# Nanobody substitutions against a DUF6876 protein

Our target is a DUF6876 domain-containing protein from Arsenicibacter rosenii: MTPAEKADHLTKELRRFTGTVTWFRHILFPKYLYTEGVRFLAEEAEAYWLIEMIFAFQTKPVIRNAGYFQAWDLIVHDNKTATLTCENGNCDLVFTHHLTFTDFPLPKVKMFFIHDTLLLTSEY

Our starting binder is this nanobody, numbered sequentially along the chain: EVQLQASGGGLVQAGGSLRLSCAASRSLSSFPFLGWYRQAPGKQRELVASILYDGLTFYPDSVKGRFAISRDNAENTVYLQMNSLKPEDTAVYYCNTRDKKGRNFWGQGTQVTVSS

Modelled complex:
Amino acid sequence: MTPAEKADHLTKELRRFTGTVTWFRHILFPKYLYTEGVRFLAEEAEAYWLIEMIFAFQTKPVIRNAGYFQAWDLIVHDNKTATLTCENGNCDLVFTHHLTFTDFPLPKVKMFFIHDTLLLTSEY
Amino acid sequence: EVQLQASGGGLVQAGGSLRLSCAASRSLSSFPFLGWYRQAPGKQRELVASILYDGLTFYPDSVKGRFAISRDNAENTVYLQMNSLKPEDTAVYYCNTRDKKGRNFWGQGTQVTVSS
């Protein structure tokens, strides 16, 4: 499967996740949960690092002060760098983190972190 | 698959320091998450330090400012520098790595005992 075919496949499969019946507790950050859709993304895109990064950033005051609703957006650039941003519930940009390299297979992905639970936007 | 070997534990007086090492059986550059955990008797295992592939580090409040994680990719080794040790830091310390697919690999623990 080519990279473009993998990206197309993942995009189509991610749209199938419109809710969750099961929540998963993260072993490294046990107070946080993630949905079936986030687990699928992490496994199929080899992206547990992204989930773990978002959970780890919850220790920063600027993130803790963003409230119970956060929008996390990953943009992968053509040179294989990436930008990860967090917006609060009022669409204010509160945090930006630059990645010097990623092999994440999609050009972008957005997730919500709501009441200590990470979910795909399609699951909201 | 990777094998991890933690070492450097021992007995130290309160206020003292220890440096733990975790040697990996292969290159750590392919592991986006490296961490140190500890477990005291009768307690759950807890994260005390982690470092990501881009060098970003994380610490819980209980050790922040006292512990420092680092890695040496040339030696395939992760370190935990523990300063200003307290009796409540007494535990078995484990190193961990996590691959991109979320598989956890644990080293054998090393005992740290902090006397008052």
């Amino acid at each position: 499967m080519t990279p473009a075919e993998k990206a197309d496949h993942l995009t189509k499969e991610l749209r199938r996740f419109t809710g969750t019946v099961t929540w998963f507790r993260h072993i490294l950050f046990p107070k946080y949960l993630y949905t079936e859709g986030v687990r699928f993304l992490a496994e199929e895109a080899e992206a547990y690092w992204l989930i773990e990064m978002i959970f780890a950033f919850q220790t920063k005051p600027v993130i803790r002060n963003a409230g119970y609703f956060q929008a996390w957006d990953l943009i992968v650039h053509d040179n294989k760098t990436a930008t990860l941003t967090c917006e609060n519930g009022n669409c204010d940009l509160v945090f930006t983190h630059h990645l010097t390299f990623t092999d994440f297979p999609l050009p972008k992905v957005k997730m919500f972190f709501i009441h200590d639970t990470l979910l795909l936007t399609s699951e909201y | 698959e990777v094998q991890l070997q933690a070492s450097g534990g021992g007995l130290v007086q309160a206020g003292g320091s220890l440096r733990l090492s975790c040697a990996a059986s292969r290159s750590l550059s392919s592991f986006p998450f490296l961490g140190w955990y500890r477990q005291a008797p009768g307690k759950q295992r807890e994260l005390v330090a982690s470092i990501l592939y881009d060098g970003l580090t994380f610490y819980p409040d209980s050790v922040k400012g006292r512990f420092a994680i680092s890695r040496d990719n040339a030696e395939n080794t992760v370190y935990l520098q523990m300063n200003s040790l307290k009796p409540e830091d007494t535990a078995v310390y484990y190193c961990n790595t996590r691959d991109k697919k979320g598989r956890n690999f644990w080293g054998q623990g090393t005992q740290v005992t902090v006397s008052s």

Every structure and binding effect here is predicted, and none has been measured.

## 1. R98H

We begin in the binder's CDR3, where Arg98 lies against target Leu28 and forms a salt bridge with target Glu52. R98H leaves us a weaker binder in the prediction, with no reliable pose. Histidine, shorter and mostly neutral, probably cannot sustain that bridge.

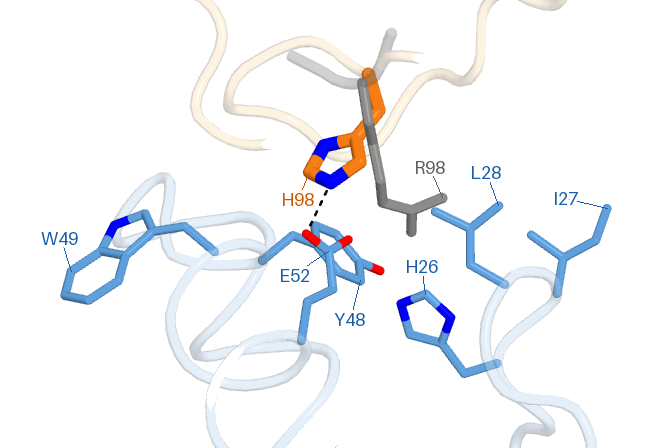
R98H near target Leu28 and Glu52, with the old side chain gray, the new one orange and target residues blue. Dashes in these pictures mark polar contacts in a single prediction; some don't hold up in repeat predictions, and the text doesn't count them.

## 2. D54F and F58Y

In CDR2, Asp54 hydrogen-bonds to target His97, and Phe58 rests on target Ala56 and Phe57. Substituted together, they score far worse for predicted binding, and the placement becomes uncertain. Phenylalanine cannot make aspartate's hydrogen bond, a plausible cause, though we cannot separate the substitutions.

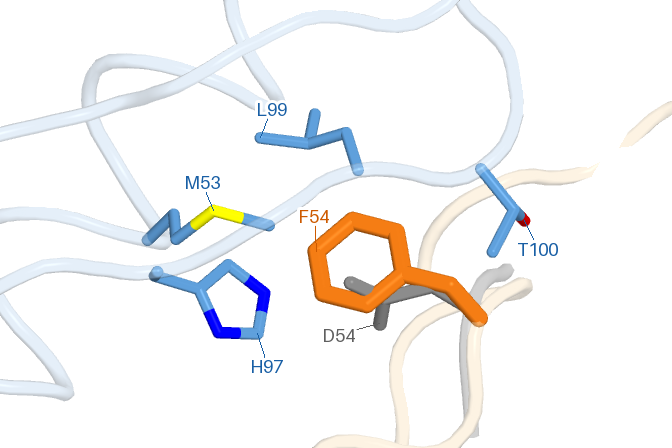
D54F, laid onto the earlier pose, near target His97 and Thr100.

## 3. P32T

Now to CDR1, where Pro32 touches Trp49 on a target helix. The P32T variant is predicted to bind more tightly and becomes the running best. Threonine keeps that contact, while binder Leu52 gains target Ala56 and binder Phe58 gains target Thr59. Replacing proline may let the loops settle differently.

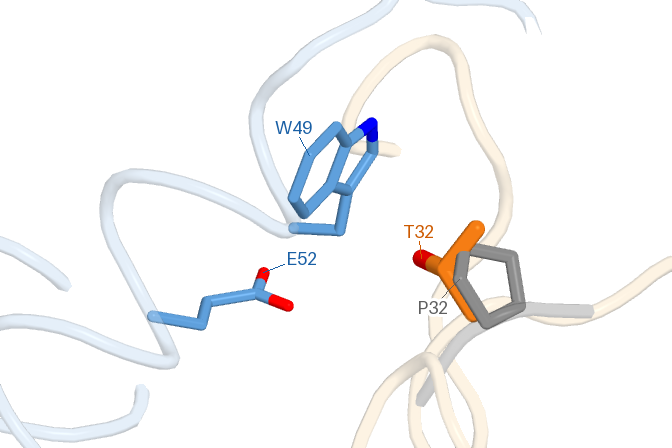
P32T beside target Trp49 and Glu52.

## 4. N96I and K100I

In CDR3, Asn96 grazes target Leu28, while Lys100 touches target Glu46 and pairs with target Asp103. With isoleucine at both, the predicted result is parity, and we keep the running best. Ile96 now presses on Leu28, but Ile100 loses the salt bridge and only brushes Glu46. Gain and loss may cancel, or both may be minor.

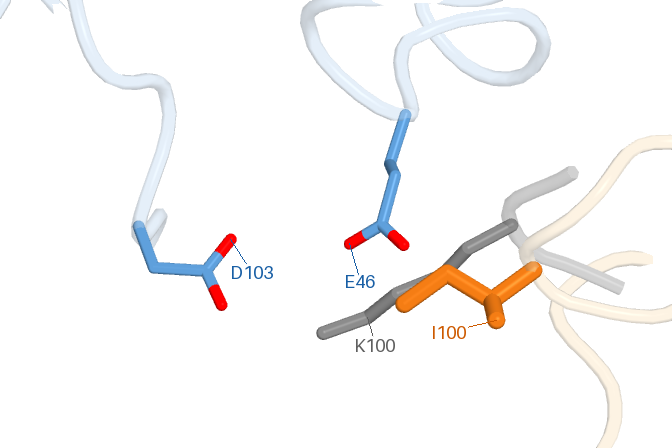
K100I near target Glu46 and Asp103.

## 5. L52Y

Leu52, in CDR2, sits against the target's helical Met53 and Ala56. L52Y gives a much weaker binder in the model, without a trustworthy pose. A rigid aromatic ring is probably too bulky here.

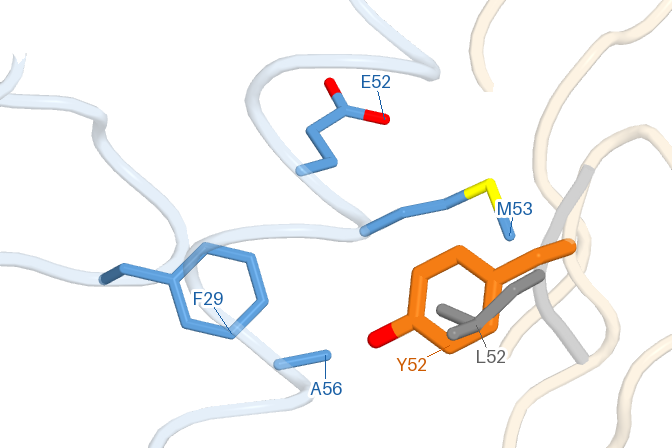
L52Y near target Met53 and Ala56.

## 6. G102I

Gly102, in CDR3, scarcely reaches target Tyr48. Against the running best, G102I comes out worse for predicted binding. Isoleucine does meet Tyr48, and framework Leu47 picks up target Leu28. However, binder Tyr37 loses Leu28, binder Leu52 loses target Ala56, and binder Arg98 loses Tyr48. The branched side chain may be displacing its neighbors.

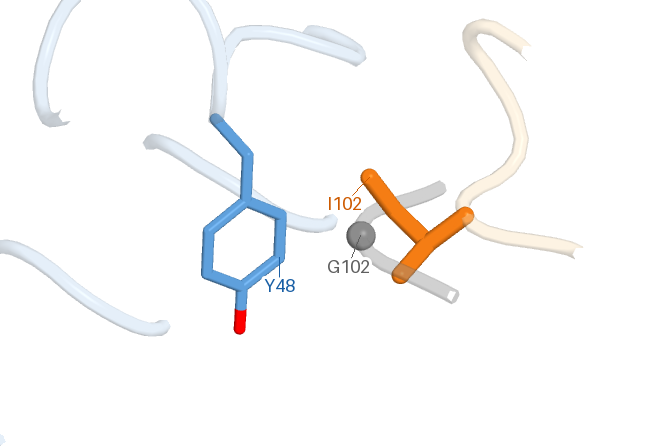
G102I beside target Tyr48.

## 7. Y53W, F58I and N96S

At this point, binder Tyr53 in CDR2 contacts target Trp49 and Thr102, binder Phe58 touches target Thr59, and binder Asn96 skims target Leu28. This variant is expected to bind less tightly than the running best.

Trp53 spreads across target Trp49, Met53 and Leu99, Ile58 meets target Ala56 and Phe57, and Ser96 still only skims Leu28. Meanwhile, binder Leu52 loses Ala56, and binder Lys100 loses target Glu46 and Asp103. Those losses may outweigh the added packing.

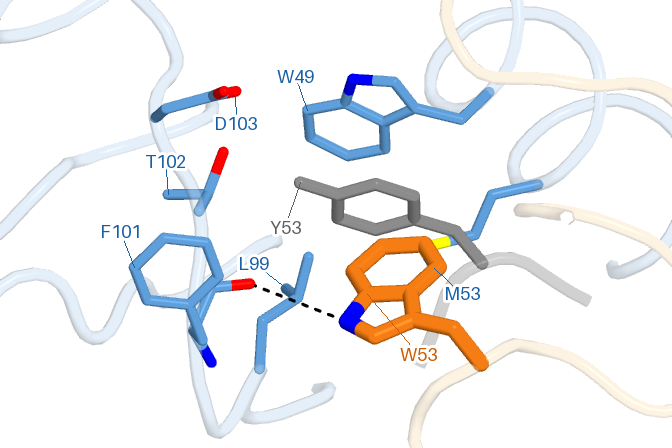
Y53W among target Trp49, Met53 and Leu99.

## 8. Y53H and G102N

We return to binder Tyr53, against target Trp49 and Thr102, and binder Gly102, just touching target Tyr48. The computed result is a large loss, with no dependable pose. Histidine's smaller, more polar ring may cover this hydrophobic patch poorly, though asparagine could contribute.

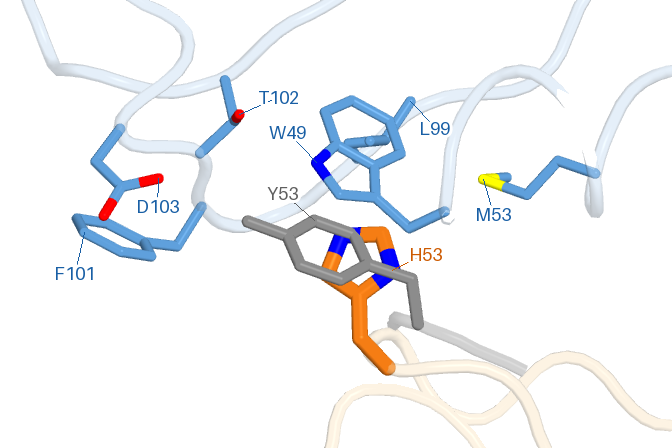
Y53H near target Trp49, Leu99 and Thr102.

## 9. L56V, F58Y and G102N

In CDR2, Leu56 leans on target Phe57 and Phe58 on target Thr59, while binder Gly102 grazes target Tyr48. These substitutions leave a weaker predicted binder.

Val56 keeps Phe57, Tyr58 touches target Phe29, Ala56 and Thr59, and Asn102 meets Tyr48. Yet binder Leu52 loses Ala56 and binder Arg98 loses Tyr48. We saw both losses with G102I, which casts suspicion on position 102 without isolating it.

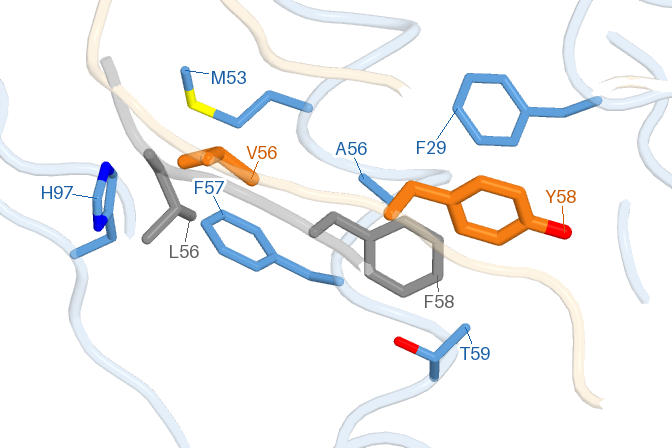
F58Y and L56V near target Phe29, Ala56, Phe57 and Thr59.

## 10. T32V

Binder Thr32 rests on target Trp49, and valine swaps its hydroxyl for a methyl. T32V comes out far worse in predicted binding, and the model cannot place it confidently. The hydroxyl may matter, but proline was tolerated without one, so the contacts do not explain this.

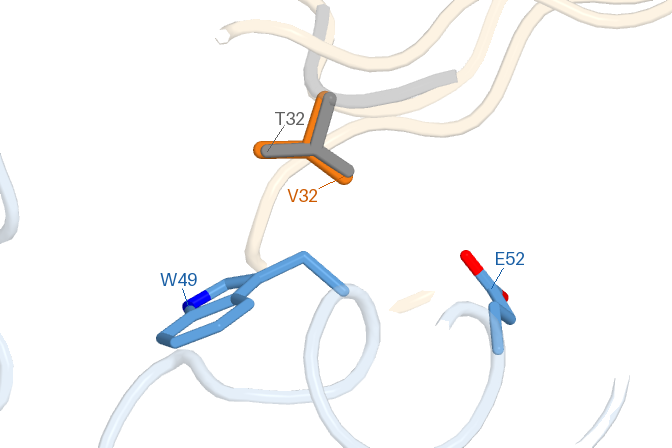
T32V beside target Trp49 and Glu52.

## 11. L56V, F58Y and R98L

Binder Leu56 and Phe58 touch target Phe57 and Thr59, respectively, while binder Arg98 lies on target Tyr48 and pairs with target Glu52. This variant is predicted to bind far less tightly and has no convincing pose. Both CDR2 substitutions allowed a pose in design 9, so the lost arginine charge is our likeliest suspect.

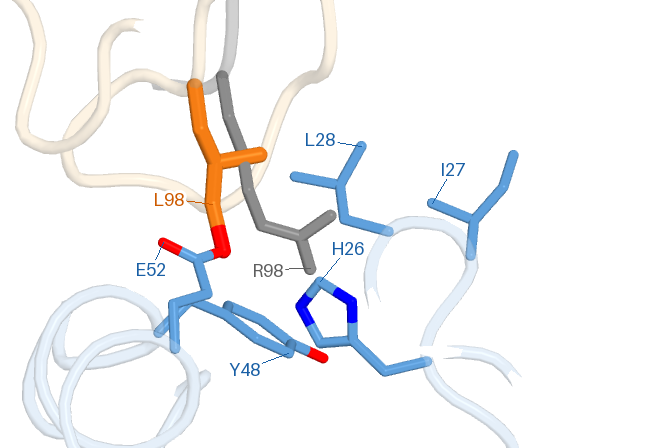
R98L near target Tyr48 and Glu52.

## 12. Y53W and G102L

Here we enlarge both binder Tyr53, on target Trp49 and Thr102, and binder Gly102, at the edge of target Tyr48. The predicted result is a steep loss, with the pose unresolved. Added bulk at both sites may prevent seating, but we cannot apportion the effect.

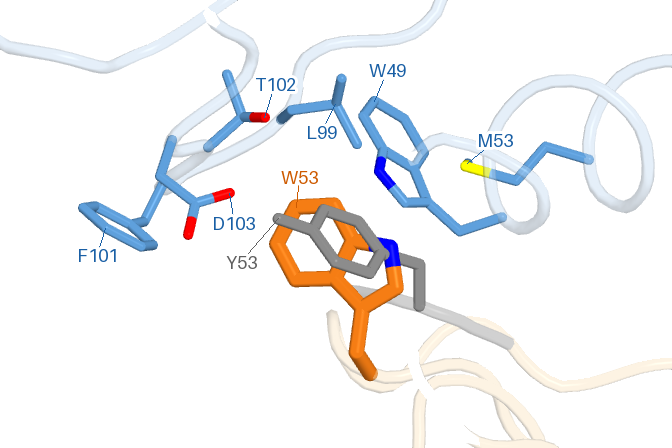
Y53W, laid onto the earlier pose, near target Trp49, Met53 and Leu99.

## 13. L56V and F58L

Again we take binder Leu56, on target Phe57, and binder Phe58, on target Thr59. This pair yields a stronger predicted binder and becomes the running best.

Val56 now touches His97 on a target strand, and Leu58 covers target Ala56 and Phe57. Binder Leu52 gains Phe57 too, although binder Arg98 loses target Tyr48. Together, the smaller side chains may let CDR2 nestle against the helix.

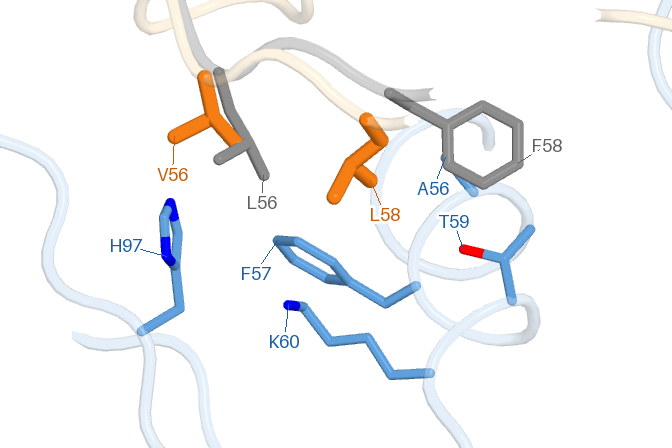
F58L and L56V near target Ala56, Phe57 and His97.

## 14. F33D and L52F

Phe33, in CDR1, lies on Leu28 and Phe29 of a target loop, and binder Leu52 contacts target Met53, Ala56 and Phe57. Predicted binding comes out far worse, with no credible pose. Aspartate puts charge against a hydrophobic surface, and phenylalanine may crowd the helix much as tyrosine seemed to. Either could suffice.

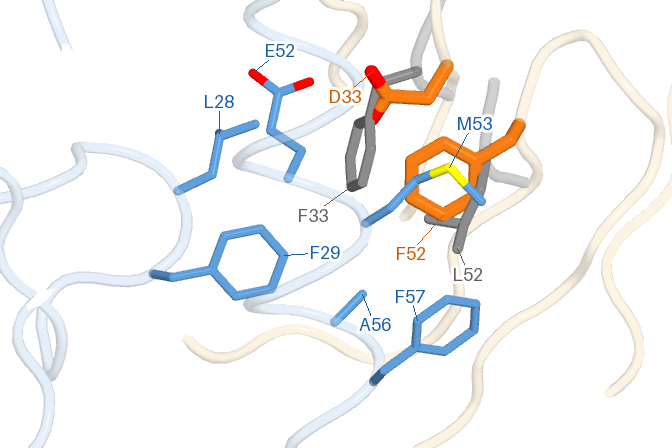
L52F and F33D, laid onto the earlier pose, near target Leu28, Phe29, Met53 and Ala56.

## 15. T57L, L58Y and G102E

In CDR2, Thr57 has no steady target contact and Leu58 covers target Ala56 and Phe57, while binder Gly102 brushes target Tyr48. This variant is predicted to bind more tightly, so all three substitutions enter the running best.

The pose shifts. Leu57 still has no steady partner, Tyr58 meets target Phe29 and Ala56, and Glu102 lies on Tyr48, despite the like charge of target Glu52 nearby. Binder Leu52 gains that glutamate, and binder Tyr53 and Asp54 hydrogen-bond to the backbones of target Phe101 and Thr100, respectively.

In exchange, binder Phe33 and Leu47 lose Phe29, and binder Tyr37 loses its hydrogen bond to the backbone of target Leu28. The reseating may explain the gain, but no single substitution can claim it.

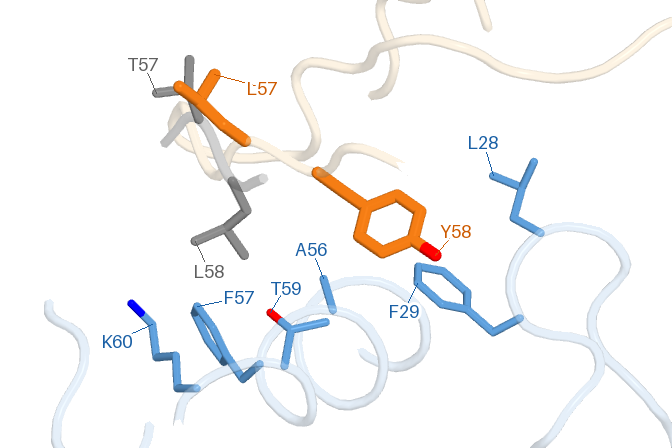
L58Y and T57L near target Phe29, Ala56 and Phe57.

## 16. Y53L and E102G

Binder Tyr53 now spans target Trp49, Met53 and Leu99 and hydrogen-bonds to the Phe101 backbone, while binder Glu102 rests on target Tyr48. The computed result is a large loss.

Leu53 keeps only Trp49, Gly102 hardly reaches Tyr48, and binder Asp54 loses target His97 and Leu99. Binder Phe33 and Leu47 regain target Phe29, and binder Leu52 regains target Ala56, evidently without compensating. Glycine served in earlier running bests, so losing tyrosine's ring and hydroxyl is the likelier cause.

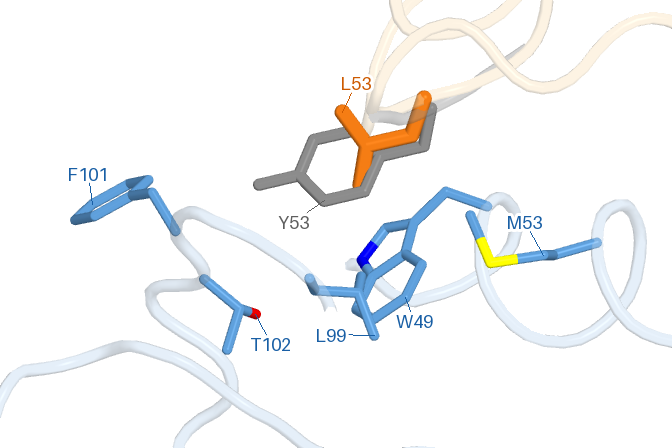
Y53L near target Trp49, Met53, Leu99 and Phe101.

## What the target wants

The overall best is design 15, with a confidently modelled interface and far better predicted binding than the start. It carries P32T, L56V, T57L, F58Y and G102E.

Here is its sequence: EVQLQASGGGLVQAGGSLRLSCAASRSLSSFTFLGWYRQAPGKQRELVASILYDGVLYYPDSVKGRFAISRDNAENTVYLQMNSLKPEDTAVYYCNTRDKKERNFWGQGTQVTVSS

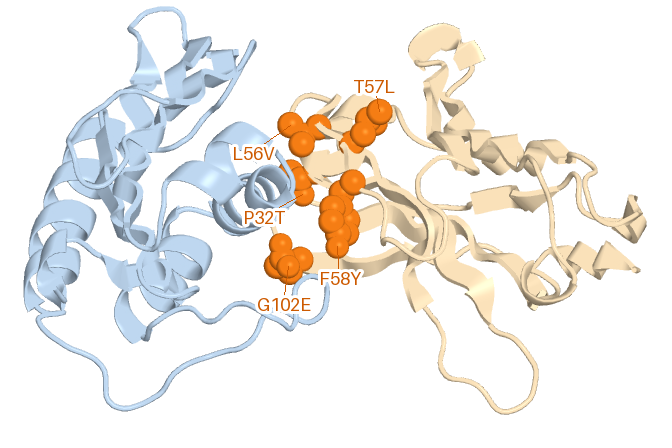
The final complex, with the target pale blue, the binder pale orange and side chains that differ from the start as orange spheres.

The predictions favor an interface centered on the binder's CDR2. Tyr53 covers target Trp49, Met53 and Leu99 and bonds to the backbone, while Asp54 offers hydrogen bonds to target His97 and Thr100. Leucine suits position 52, and compact Val56 suits target Phe57. Position 58 takes leucine or tyrosine, depending on the accompanying substitutions.

In CDR1, they favor threonine at 32 against target Trp49 and hydrophobic Phe33 against target Leu28. In CDR3, they favor Arg98 paired with target Glu52, while Lys100 and Lys101 complement the target's acidic Glu46 and Asp103, although Lys100 may be dispensable. Binder Glu102, on target Tyr48, is supported only in combination.

Finally, they argue against losing the arginine at 98, against valine at 32 and against aromatics at 52. More tentatively, they disfavor replacing Tyr53, Asp54 or Phe33, or putting a bulky aliphatic side chain at 102.